# Tuning a helical minibinder against a VbhA antitoxin domain

The starting design is a 70-residue, three-helix minibinder that lies against the helices of an antitoxin VbhA domain-containing protein from Microbacterium.

Target sequence: MPTLSTRSRALRARLAQATRQNTDPAALAAVRQEFYASTVVDHLASKLAEAPTLTRAQYDELHAVIRRHQLTGGHR

Starting binder: MSPKERFRAYIRRLGASMSEDQLRRVIRSLRELHDRKTRRLAAGEGDPEDLRYYIANLAAAIEVLEEALS

Modelled complex:
């Protein structure tokens, strides 16, 4: 995965901090789940950006949904 | 709704916005990544817990997107 979204970068930092602090295993697992879910979305978004067959409307809608996800932190 | 159910619902919403060609391309790419992570896990390479989380989320995304094709 060449570039992580802002959300994925924030989650990676949270995961590193939680690991360093010996956070409760359930809380650590939750952060890990959020991070890897976010990285799968980043991969999907990257592949959609490579696809030249979108209509203008499809591209605008997908872009809006993906952008909102990428800019939202893990606490929403 | 559980975190895993929220993820599946989000992927389903994204999948509903994709053309059939885009779905096939994305599913193929996710399958390739899933296969690579599965092979690394079997080979004992990398952190197994991280790989299991990655594999589980990839599998869930593939399953949901394949439903959109059918």
């Amino acid at each position: 995965m060449p570039t992580l979204s802002t959300r994925s970068r924030a989650l990676r930092a949270r995961l590193a901090q939680a690991t360093r602090q010996n956070t409760d295993p359930a809380a650590l697992a939750a952060v890990r789940q959020e991070f890897y879910a976010s990285t799968v979305v980043d991969h999907l978004a990257s592949k959609l950006a490579e696809a030249p067959t979108l209509t203008r409307a499809q591209y605008d809608e997908l872009h809006a949904v993906i952008r909102r996800h990428q800019l939202t932190g893990g606490h929403r | 709704m559980s975190p895993k159910e929220r993820f599946r619902a989000y992927i389903r919403r994204l999948g509903a916005s994709m053309s059939e060609d885009q779905l096939r391309r994305v599913i193929r790419s996710l399958r390739e990544l899933h296969d690579r992570k599965t092979r690394r896990l079997a080979a004992g390479e990398g952190d197994p817990e991280d790989l299991r989380y990655y594999i589980a989320n990839l599998a869930a995304a593939i399953e949901v997107l394949e439903e959109a094709l059918s």

The binder's F7, L14, M18, V26 and L58 cover a hydrophobic stretch of the target that includes A37, V40, L44 and L48. On helix 3, the binder's E49 and D50 form salt bridges with target R32, and several side chains gather around target Y36.

All structures and outcomes here are computational predictions, so real binding may differ. Each candidate is made from the best design so far and compared with it.

## E20D/D50E

Binder E20, on helix 2, has no steady contact with the target, while D50 pairs with target R32 and rests against Y36. Applied to this binder, E20D/D50E is predicted to be highly detrimental to binding. No reliable bound arrangement emerges. Both charges are preserved, which suggests side-chain length matters, but this candidate cannot show at which position.

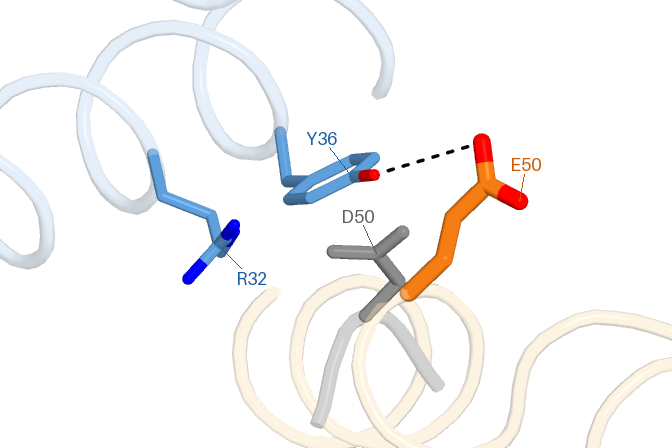
D50E, with the old side chain in gray, the new one in orange and target R32 and Y36 in blue. These views use one predicted model apiece and draw its polar contacts as dashes; the text goes by what most predictions agree on, which may be fewer bonds.

## A61M

Binder A61, on helix 3, just grazes target V40. The A61M variant is expected to associate far less readily, and it cannot be placed on the target with confidence. Methionine may be too large for the space alanine occupies.

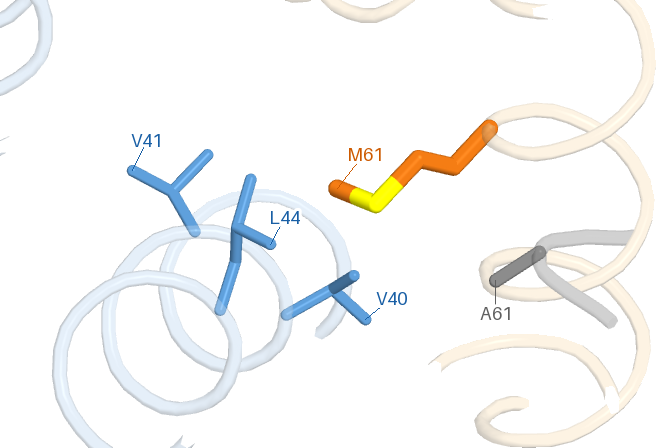
A61M beside target V40, V41 and L44.

## Y54F

Binder Y54, also on helix 3, lies against target Y36 and V40. Removing its hydroxyl produces weaker predicted binding. Phenylalanine touches the same residues, so the contacts do not explain the loss, though a polar group may be useful on this ring.

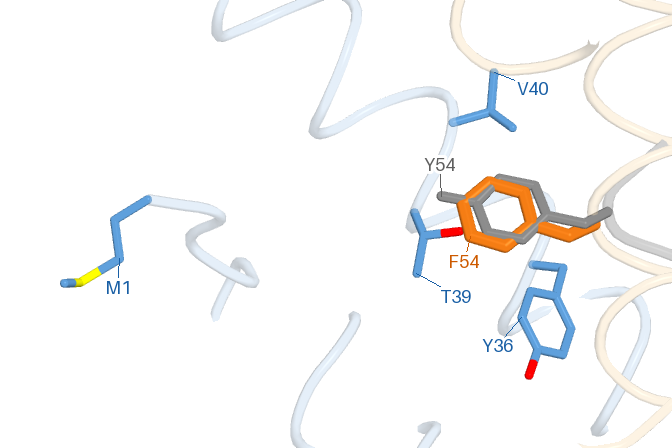
Y54F with target Y36, T39 and V40.

## D21S

Binder D21 sits early in helix 2, without a steady partner on the target. In the modelled complex, D21S binds about as favorably as the starting design. Serine finds no partner either, and binder Y53 loses touch with target A29 at no apparent cost. The starting design stays.

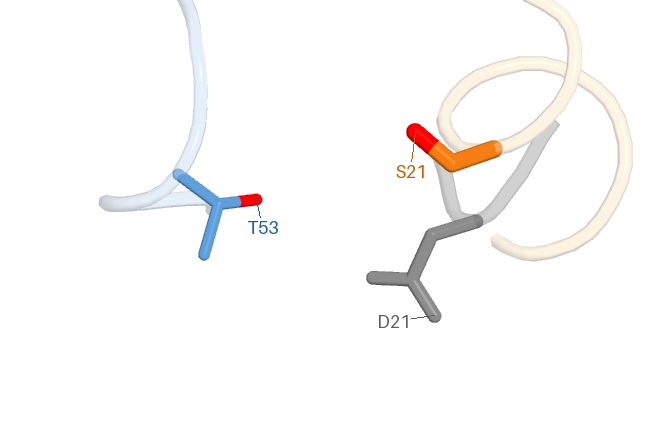
D21S near target T53.

## Y54H/N57A

Binder Y54 touches target Y36 and V40. One turn along, N57 hydrogen-bonds to target Q33 and contacts Y36 and A37. Together, Y54H/N57A is predicted to benefit binding, and both mutations are carried forward.

H54 and A57 keep only the contact with target Y36, while binder Y10 gains one with target Q70. Smaller side chains may let helix 3 settle more comfortably despite the lost hydrogen bond, but neither mutation can be credited alone.

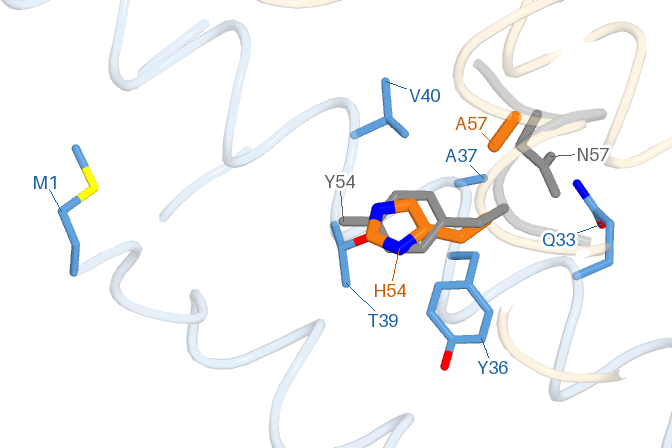
Y54H/N57A with target Q33, Y36, A37 and V40.

## Y53T

Binder Y53 spreads from helix 3 across target A29, R32, Q33 and Y36. The Y53T variant is expected to associate more readily and becomes the best design so far.

Threonine retains all those partners except A29. Elsewhere, binder Y10 lets go of target Q70, and binder A57 of target Y36. A compact polar residue seems to fit this patch better than a bulky ring.

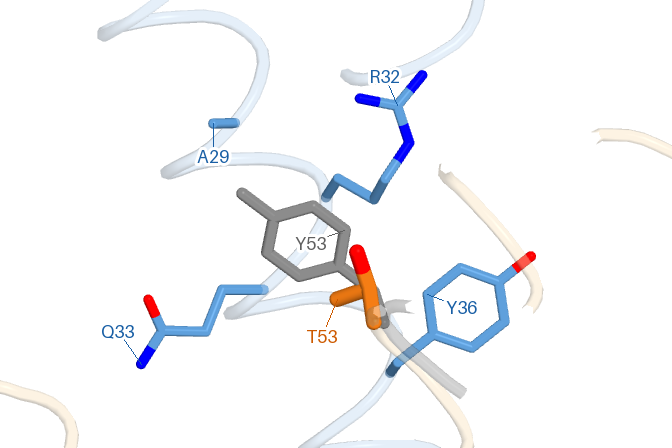
Y53T among target A29, R32, Q33 and Y36.

## R25S/D50Q

Binder R25, on helix 2, leans on target A51, and D50 still engages target R32 and Y36. R25S/D50Q produces much weaker predicted binding, with no dependable model of the complex. Neutral glutamine cannot form the salt bridge, which is one plausible cause, but shortening R25 could also contribute.

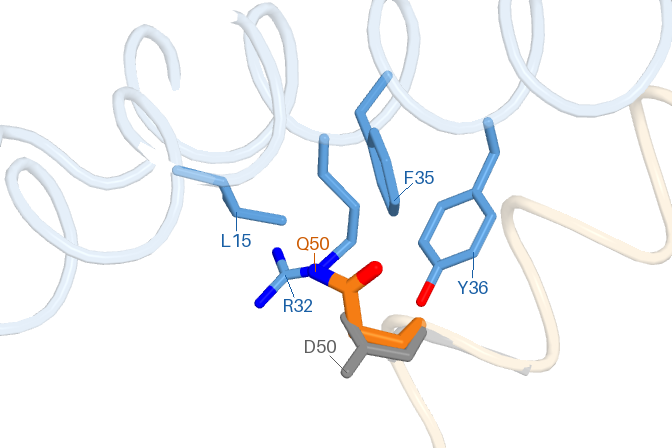
D50Q laid onto the earlier design's pose, with target R32, F35 and Y36.

## E49F/L65S

Near opposite ends of helix 3, binder E49 contacts target R32 and binder L65 brushes target L44. In the model, E49F/L65S binds far less favorably and has no well-defined position on the target. Losing an acid near R32 could be responsible, as could replacing a leucine that may support the binder's fold.

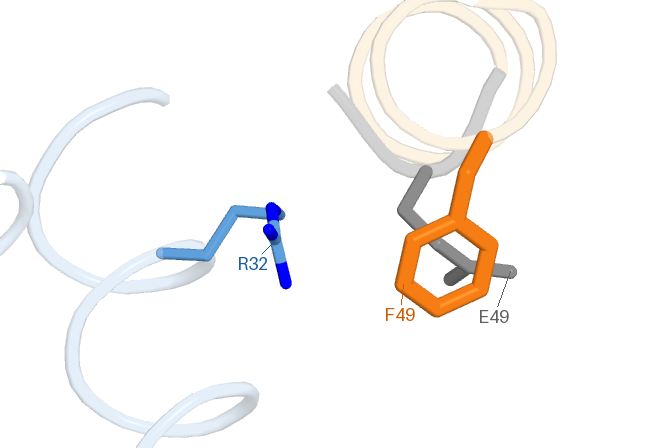
E49F laid onto the earlier design's pose, next to target R32.

## D50E

This time binder D50, the partner of target R32 and Y36, changes alone. D50E is predicted to be severely detrimental to binding, leaving the bound arrangement uncertain. Glutamate adds just one methylene and keeps the charge, so the likely problem is how it fits. This mutation could be enough to account for the E20D/D50E result.

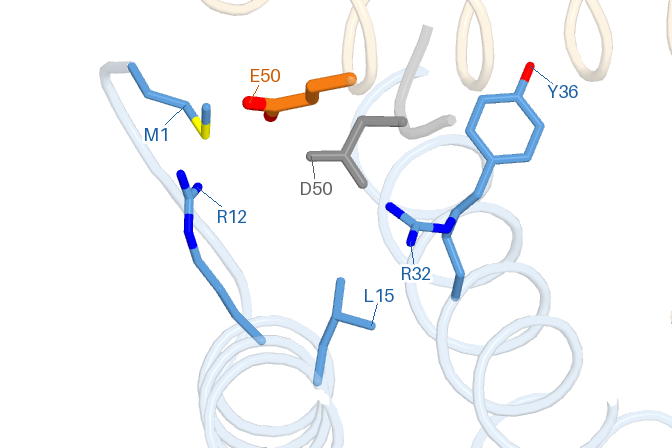
D50E with target R12, L15, R32 and Y36.

## L14G

Binder L14, on helix 1, now nestles against target L62 and V65. The L14G variant is expected to associate much less readily, and no trustworthy pose is found. Glycine removes the hydrophobic side chain and tends to destabilize helices, and either effect could matter here.

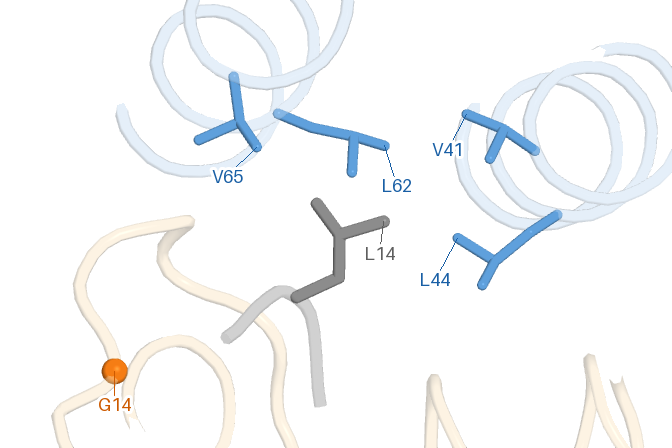
L14G laid onto the earlier design's pose, with target V41, L44, L62 and V65.

## R6E/Y10W

On helix 1, binder R6 sits near the similarly charged target R76, and binder Y10 touches target V41 and H69. R6E/Y10W produces far weaker computed binding.

E6 finds no steady partner, so reversing the charge yields no salt bridge. W10 keeps target V41 but loses H69. The larger ring may fit poorly, although the two effects cannot be separated.

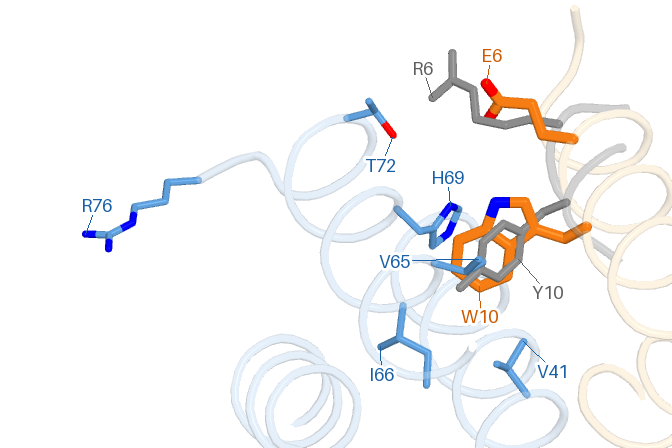
R6E/Y10W with target V41, V65, H69 and R76.

## K4M

Binder K4, near the start of helix 1, rests against target Q33. In the modelled complex, K4M binds more favorably, and it is carried forward. Methionine only skims Q33, so direct contact does not explain the gain. Removing a positive charge from the neighborhood of target R32 might help.

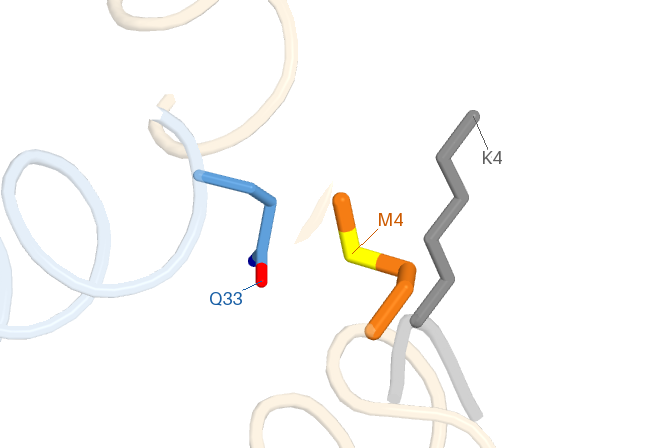
K4M beside target Q33.

## F7V

Binder F7 extends from helix 1 over target A37, V40 and V41. F7V is predicted to be strongly detrimental to binding. Valine reaches only A37, probably leaving hydrophobic surface uncovered, and its branched shape is also less suited to a helix.

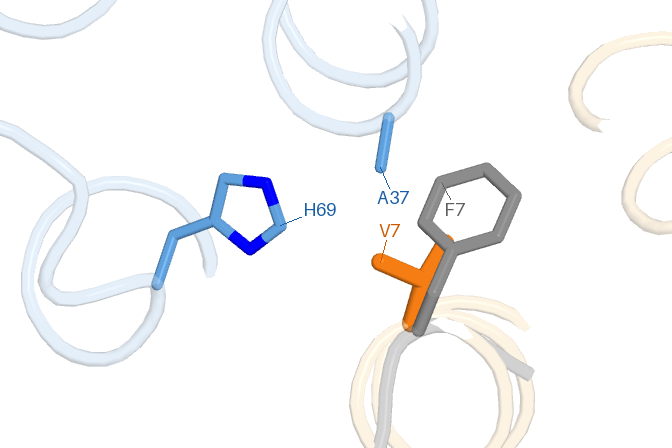
F7V with target A37 and H69, with the old binder laid onto the new pose.

## F7H/R25Y

Binder F7 covers target A37, V40 and V41, while binder R25 now makes only glancing contact with the target's K47 and T53. The F7H/R25Y variant is expected to associate more readily, and both mutations are kept.

H7 holds target A37 and V40, and Y25 lies across target K47, A51 and T55. Binder P3 picks up target A30 and Q33, and binder A57 regains target Y36. Histidine plausibly preserves reach that valine lacks while tyrosine broadens the interface, but their separate contributions are unknown.

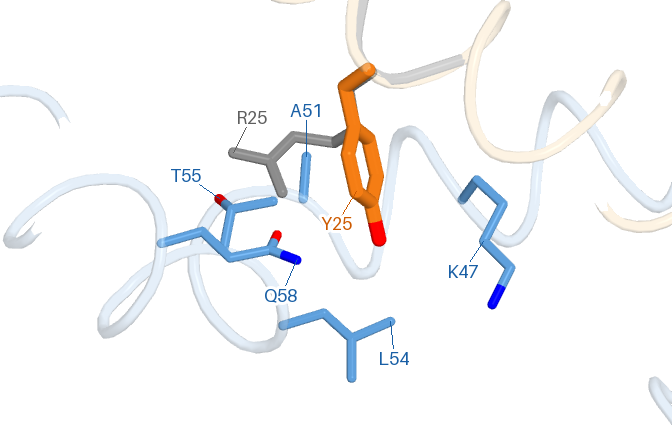
R25Y with target K47, A51 and T55, with the old binder laid onto the new pose.

## D50H

Binder D50 continues to bridge to target R32 and touch Y36. D50H produces essentially unaltered predicted binding and is not adopted.

Histidine sits against target Y36 and hydrogen-bonds to it, while binder E49 takes over the salt bridge with R32. That exchange may explain the tolerance. In this version of the binder, at least, position 50 need not be acidic.

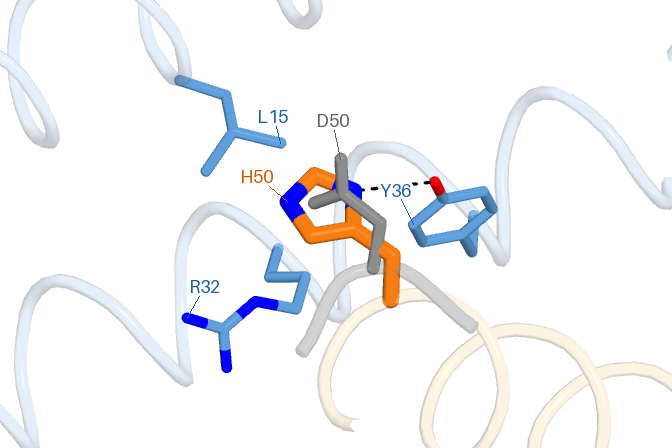
D50H with target L15, R32 and Y36.

## D21V

Binder D21 now lightly brushes target Y59. In the model, D21V binds about as favorably as the best design so far, which stays unchanged. Valine makes no lasting contact. Together with D21S, this suggests a peripheral position that contributes little.

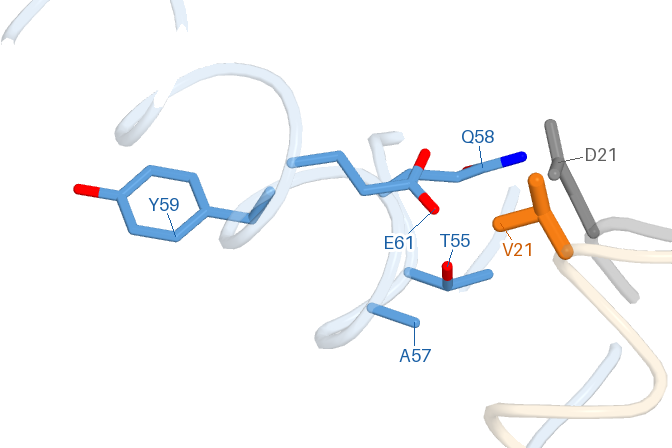
D21V near target T55, Q58 and Y59.

## L30I/E49Q

Binder L30, on helix 2, grazes target V40 and H43, and binder E49 lies against target R32. L30I/E49Q is predicted to be neutral for binding and is not kept. I30 retains a faint contact with H43, and Q49 still touches R32. The charge at position 49 appears dispensable while D50 is present.

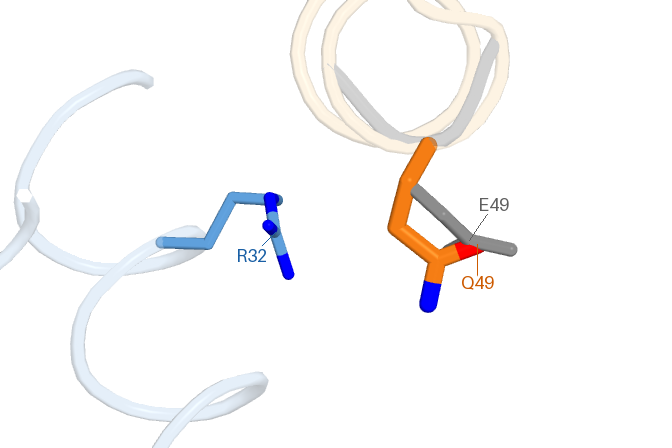
E49Q beside target R32, with the old binder laid onto the new pose.

## K4M/F7H/R25Y/Y53T/Y54H/N57A

The best design overall carries these six mutations. It is predicted to bind far better than the starting design, and its interface is modelled with confidence.

Final binder: MSPMERHRAYIRRLGASMSEDQLRYVIRSLRELHDRKTRRLAAGEGDPEDLRTHIAALAAAIEVLEEALS

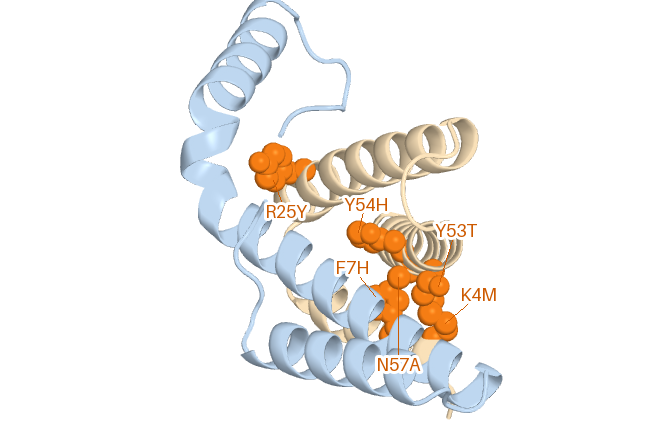
The whole final complex, with the target in pale blue, the binder in pale orange and side chains that differ from the start as orange spheres.

## What this target wants from a binder

The predictions favor a hydrophobic center, with binder L14, M18 and V26 over the target's L44 and L48 patch, binder L58 on target V40 and binder Y10 on target V41. A ring at binder position 7 appears useful for reaching target A37 and V40. Tyrosine at 25, tested only alongside F7H, extends coverage to target T55. Polar links flank this center, from binder R6 to target E34 and from binder S29 to target H43.

Around target R32 and Y36, the predictions favor compact binder side chains: threonine at 53, and histidine at 54 paired with alanine at 57. Aspartate at 50 supplies the salt bridge to R32, and histidine is tolerated there with E49 filling that role. At the binder's edges, methionine is preferred to lysine at 4, while position 21 accepts varied residues.

The single mutations to avoid, by prediction, are D50E, A61M, L14G and F7V, and less severely Y54F. The pairs R25S/D50Q, E49F/L65S and R6E/Y10W are also strongly disfavored. Across the interface, the size and shape of a side chain seem to matter at least as much as its charge.